Side-chain changes in a minibinder against the MSS4 homolog

The surface this binder covers on its target, the guanine nucleotide exchange factor MSS4 homolog, consists of a short helix, several loops and parts of neighbouring strands, with hydrophobic side chains set among polar and charged ones. The 63-residue minibinder meets it mainly through an N-terminal loop and two helices.

Target sequence: MDGNNECSNKTETEPKHFEKEIEDGMNRRTIKCKYCQSVILTPGSGDYFERDFQLPLMKQKKEACPETECVSSFWVVKDMFTFQNVGFSNTVGTTKYLTCADCEAGPIGYHDLNTRISYVALNRVSHTN

Starting binder: QIEYKAAKAFKLLFKFFKQLNPKMQELAREDMENVVDTSDDYTREELIAMAYEIKDKYFKLQQ

All structures and binding effects here are computed, and it would take experiments to confirm them. Each candidate is made from the running best, initially the starting binder, and its changes are carried forward only where stated.

1. N34Y changes the binder's Asn34, in helix 2, which only grazes target Arg116. Predicted binding is on par with that of the running best. The tyrosine finds no lasting partner, which probably explains the tie. Elsewhere, binder Arg44 gains a salt bridge to target Glu104, while binder Glu30 loses one to Arg116.

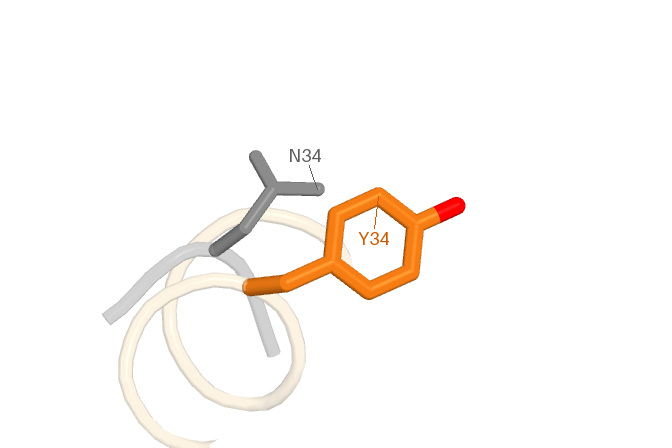
N34Y, with the old side chain gray and the new one orange; target residues, blue in the close-ups, are too distant to be drawn here. Here and below, any dashes link polar atoms that lie close in one sampled model; the text goes by what most predictions agree on, which may be fewer bonds.

2. Y4D and F17Y come together. Tyr4, in the binder's loop, rests against target Ser89 and Thr99, and Phe17, in helix 1, against target Phe81. Once both are introduced, the modelled interaction stays about as strong. Asp4 touches and hydrogen-bonds to Thr99, and Tyr17 still meets Phe81, so each replacement seems to cover enough of the old role.

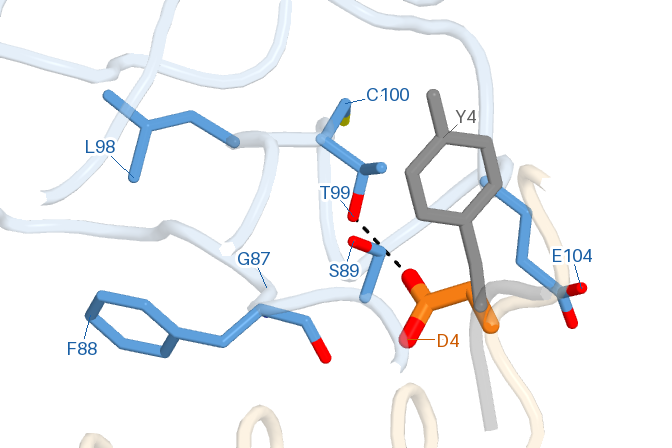
Y4D with target Phe88, Ser89, Thr99 and Glu104.

3. I2H replaces the binder's loop residue Ile2, which lies against target Pro56 and Tyr97. In the prediction, the change appears neutral. Histidine keeps Tyr97 but lets go of Pro56, suggesting that the proline contact is dispensable.

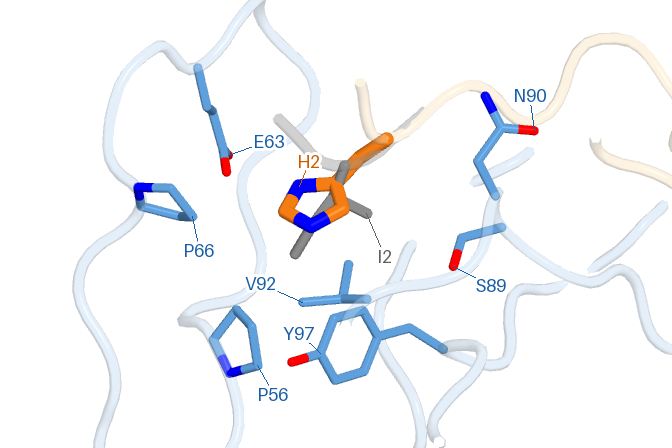
I2H with target Pro56, Asn90 and Tyr97.

4. S39H alters a serine in binder helix 2 that hydrogen-bonds to target Lys96. The modelled complex is about as stable as before. Histidine keeps that bond, adds one to the backbone of target Ser89, and leans on target Phe88 and Lys96. The added contacts bring no evident benefit, and the structure does not say why.

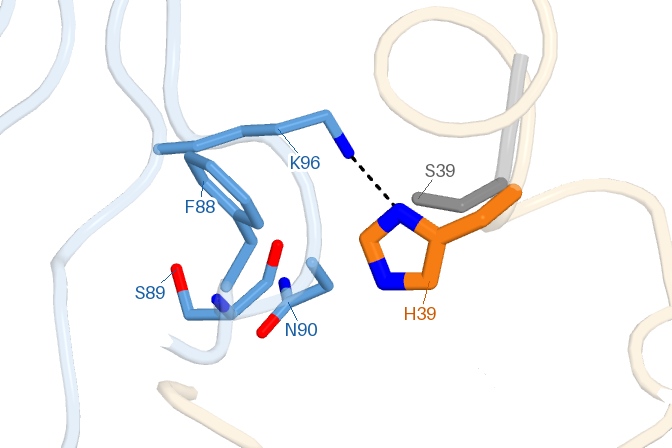
S39H with target Phe88, Ser89, Asn90 and Lys96.

5. K5I replaces a lysine in the binder's loop that has no persistent target contact. This candidate is expected to bind about as well as the running best. Ile5 touches target Asn90 and forms a backbone-to-backbone hydrogen bond with target Phe88. The cost of ordering the loop may offset these gains.

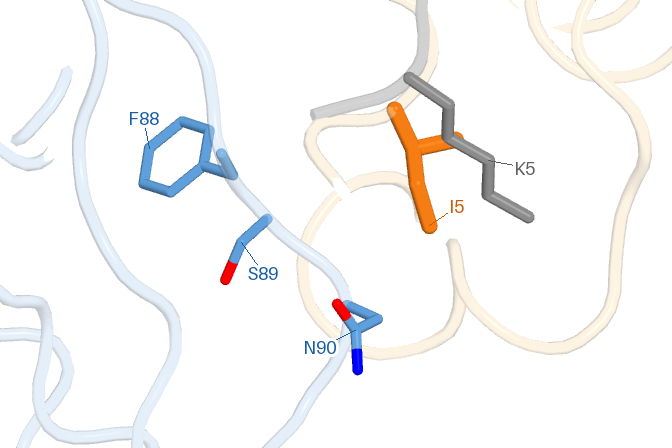
K5I with target Phe88, Ser89 and Asn90.

6. I2A trims the binder side chain that sits on target Pro56 and Tyr97. With it in place, the computed interaction holds steady. Alanine still reaches Tyr97, and its backbone hydrogen-bonds to that of target Ala64. A large hydrophobic group seems unnecessary here.

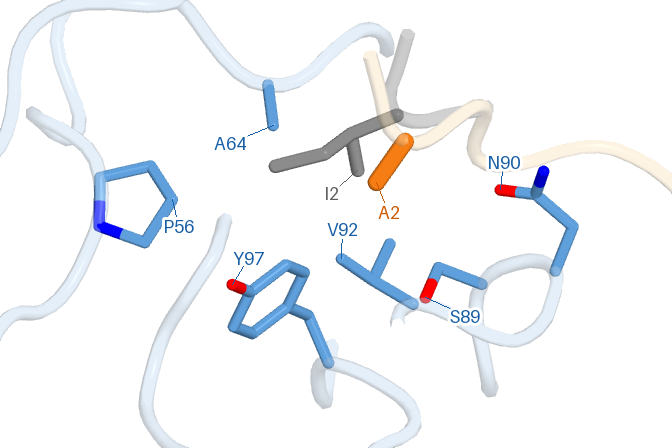
I2A with target Pro56, Ala64 and Tyr97.

7. K18M changes Lys18 in binder helix 1, a hydrogen-bond donor to the backbone of target Phe81. The predicted effect is neutral. Methionine cannot donate that bond and settles against target Gln84 instead, plausibly an even trade.

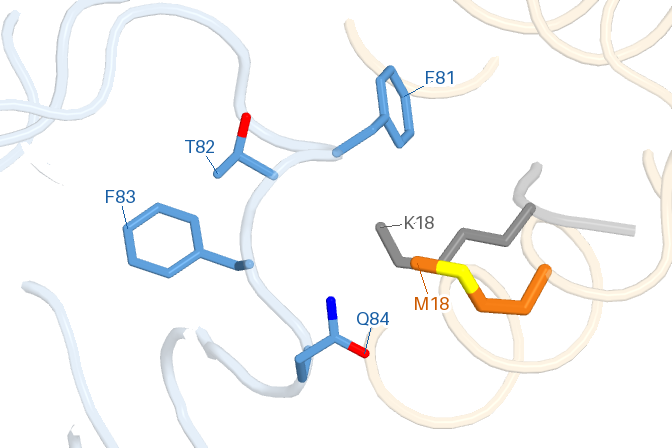
K18M with target Phe81, Thr82, Phe83 and Gln84.

8. K5F is paired with R29M. Binder Lys5 has no regular partner, while Arg29, in helix 2, forms a salt bridge with target Asp79 and lies against target Phe81. Modelled stability is essentially unaffected. Phe5 contacts target Phe88, Ser89 and Thr99, and Met29 keeps Phe81 without the salt bridge. A gain and a loss may cancel, or both changes may matter little.

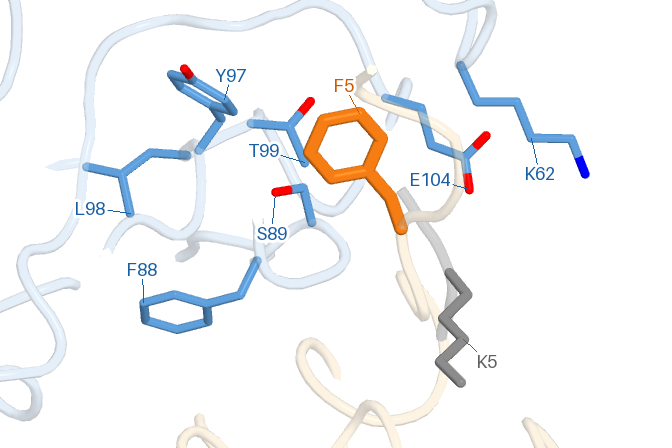
K5F with target Phe88, Ser89 and Thr99.

9. K11L and K18R both fall in binder helix 1. Lys11 touches target Asp102 and forms a salt bridge with it, and Lys18 bonds to the backbone of target Phe81. Predicted binding is stronger than that of the running best, so both changes are carried forward. Leu11 rests on target Ala101 and Asp102, while Arg18 hydrogen-bonds to target Gln84 and the Phe83 backbone. Arginine's several donors may suit this loop, and leucine may bury nonpolar surface, but neither change is tested alone.

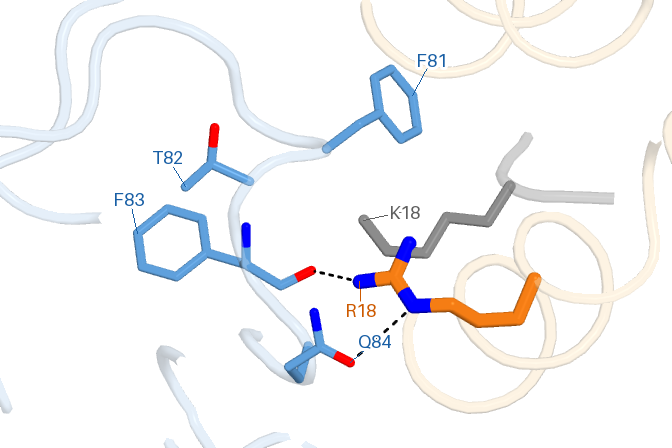
K18R with target Phe81, Thr82, Phe83 and Gln84.

10. Y4R replaces the binder tyrosine lying on target Ser89 and Thr99. Once it is introduced, the modelled interaction weakens. Arginine leaves both for target Lys62 and Glu104, and binder Ala7 loses contact with Glu104. Since tyrosine and aspartate both keep Thr99, leaving that residue may be the cost, along with placing a positive charge beside a lysine.

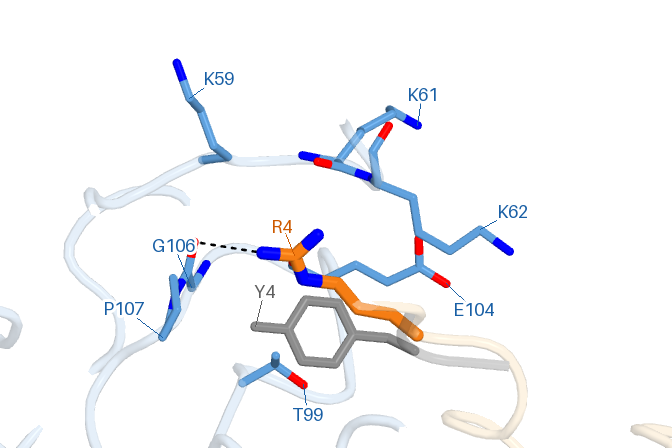
Y4R with target Lys62, Thr99 and Glu104.

11. E33F changes Glu33 in binder helix 2, which contacts target Met80 and forms a salt bridge with target Arg116. By the calculation, it appears to compromise binding. The ring touches target Met80, Phe81 and Arg116 but supplies no countercharge. Losing the salt bridge, or fitting in a bulky ring, probably costs more than the packing returns.

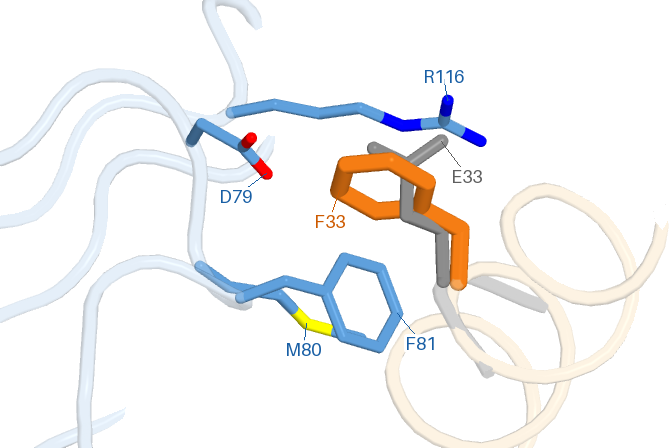
E33F with target Asp79, Met80, Phe81 and Arg116.

12. E33Q and D40H replace two acids in binder helix 2. Glu33 pairs with target Arg116, while Asp40 touches target Asn90, hydrogen-bonds to the side chain and backbone of target Thr91, and pairs with target Lys96. The modelled complex is greatly destabilized. Gln33 keeps its packing without the salt bridge, and His40 only brushes the aspartate's former partners. Loss of the Asp40 network is a plausible cause, though this candidate cannot separate the two changes.

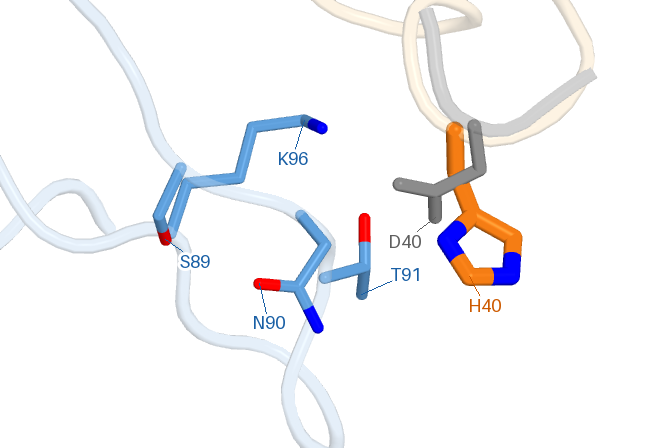
D40H with target Ser89, Asn90, Thr91 and Lys96.

13. I2F puts an aromatic ring where binder Ile2 meets target Pro56 and Tyr97. Predicted binding is weaker than that of the running best. Phe2 keeps both and adds target Ser89 and Pro107, while binder Gln1 loses its backbone hydrogen bond to target Asn90. Smaller residues are tolerated here, so the ring may push the loop into a less favorable position.

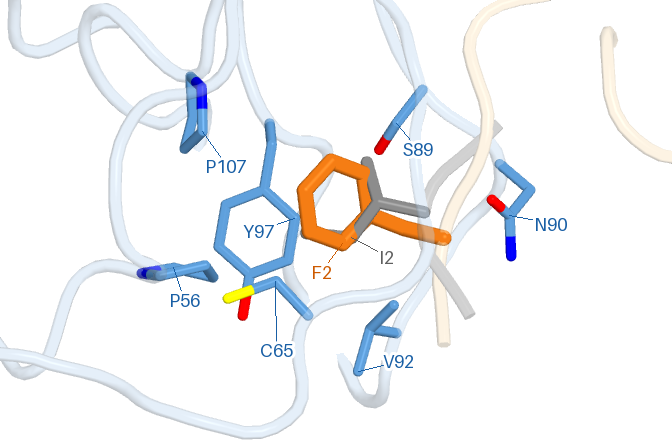
I2F with target Pro56, Ser89, Tyr97 and Pro107.

14. Y4N exchanges the binder ring on target Ser89 and Thr99 for a small amide. The computed interaction persists at about the same strength. Asn4 hydrogen-bonds to Thr99 and touches target Glu104. As with aspartate, a short polar side chain that stays with Thr99 seems sufficient.

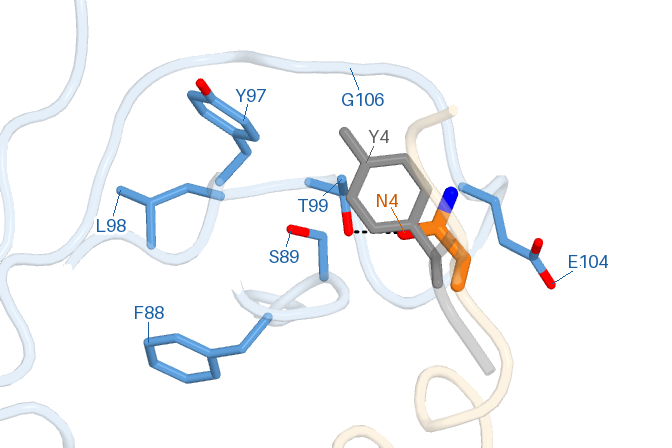
Y4N with target Ser89, Thr99 and Glu104.

15. D37Y replaces Asp37 in binder helix 2, a salt-bridge partner of target Arg116. In the prediction it appears to boost binding, and it joins the running best. Tyr37 lies against target Met80, His111, Leu113 and Arg116 and hydrogen-bonds to His111. Covering this partly hydrophobic patch apparently outweighs the loss of the Arg116 salt bridges from both Asp37 and binder Glu33.

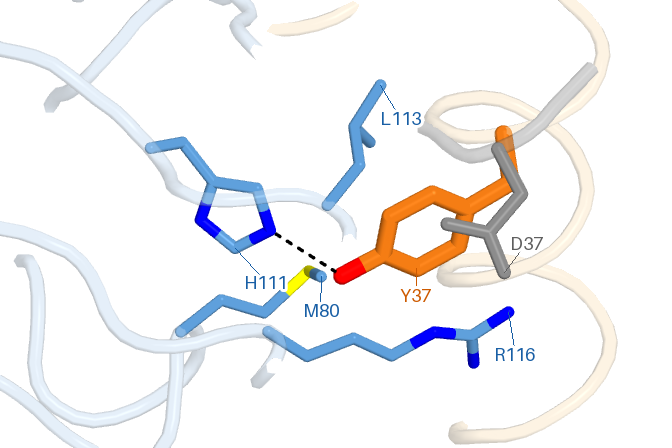
D37Y with target Met80, His111, Leu113 and Arg116.

16. F14L changes Phe14 in binder helix 1, which now contacts target Met80, Phe81, Phe83 and Val86. The modelled complex is stabilized, and the change is kept. Leu14 meets target Phe81, Phe83 and Asn85, while binder Ala6 gains packing and a backbone hydrogen bond with target Phe88. The smaller side chain may let the binder seat better, though the contacts do not establish this.

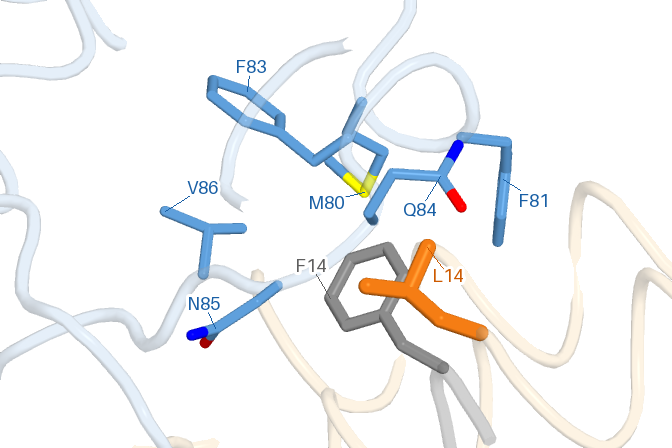
F14L with target Met80, Phe81, Phe83, Asn85 and Val86.

17. I2V and E33S shorten two binder side chains: Ile2, on target Pro56 and Tyr97, and Glu33, now on target Met80 and Phe81. Expected binding matches that of the running best. Val2 keeps only Tyr97 and Ser33 only Met80. Binder Ala6 also loses its hold on target Phe88, so that contact alone is unlikely to explain the gain from F14L.

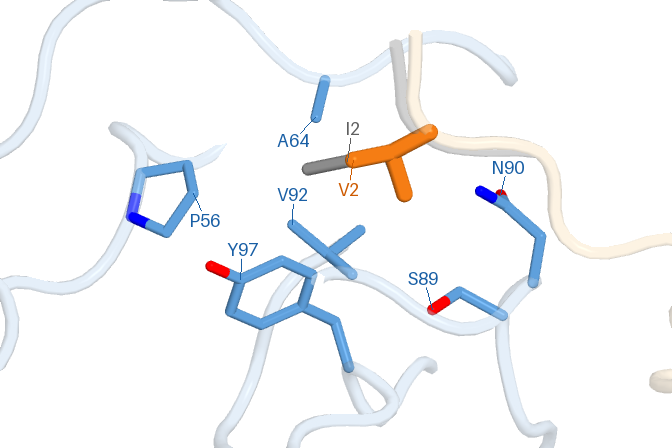
I2V with target Pro56, Ala64 and Tyr97.

18. E33S alone shortens the binder glutamate lying against target Met80 and Phe81. Once it is introduced, the predicted interaction is much the same. Serine retains Met80, and binder Lys8 gains a hydrogen bond to the backbone of target Ala101. Unlike E33F, this change adds no bulk and comes when the Arg116 salt bridge is already gone, either of which could explain the tolerance.

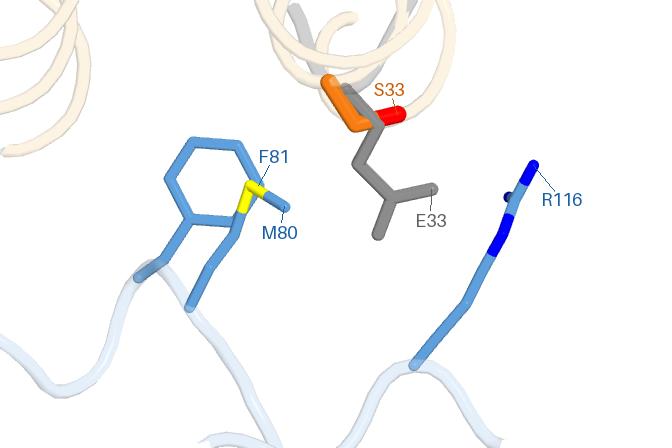
E33S with target Met80, Phe81 and Arg116.

19. I2V and E3D both lie in the binder's loop, where Ile2 touches target Pro56 and Tyr97 and the Glu3 backbone hydrogen-bonds to target Asn90. The pair appears neutral in the calculation. Val2 keeps Tyr97, and Asp3 preserves the Asn90 bonds, presumably because they depend on the binder's main chain.

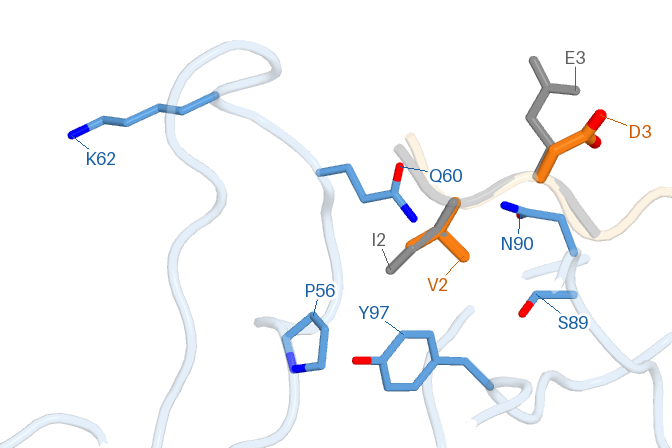
I2V and E3D with target Pro56, Lys62, Asn90 and Tyr97.

The best design overall is candidate 16, which carries K11L, F14L, K18R and D37Y. It is predicted to bind far better than the starting binder, and its interface is modelled with confidence.

Final binder: QIEYKAAKAFLLLLKFFRQLNPKMQELAREDMENVVYTSDDYTREELIAMAYEIKDKYFKLQQ

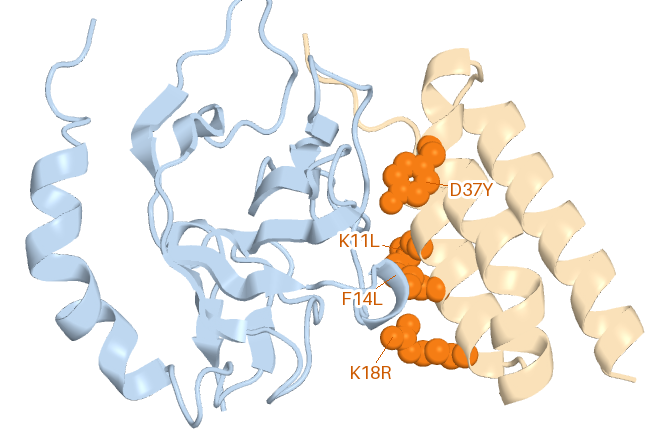
The whole final complex, with the target pale blue, the binder pale orange and the side chains that differ from the start as orange spheres.

The predictions favor a binder that covers target Met80, Phe81 and Phe88 with hydrophobic side chains, supplied here by Phe10, Leu14, Phe17, Met32 and Val36. Fit seems to count for more than size: binder position 14 prefers leucine to phenylalanine, while position 37 prefers a tyrosine reaching target His111 and Leu113 to an aspartate. Leucine at 11 and arginine at 18 are favored as a pair, with the arginine bonding to the target's backbone.

Around that core, the models support keeping binder Asp40 against target Thr91 and Lys96, although it is only changed alongside Glu33. The binder's loop holds target Asn90 through its backbone and accepts small or medium side chains at position 2, and tyrosine or a short polar residue at 4. The predictions disfavor phenylalanine at 2 or 33, arginine at 4, and E33Q combined with D40H, and they show no clear reward for extra contacts at 5 or 39.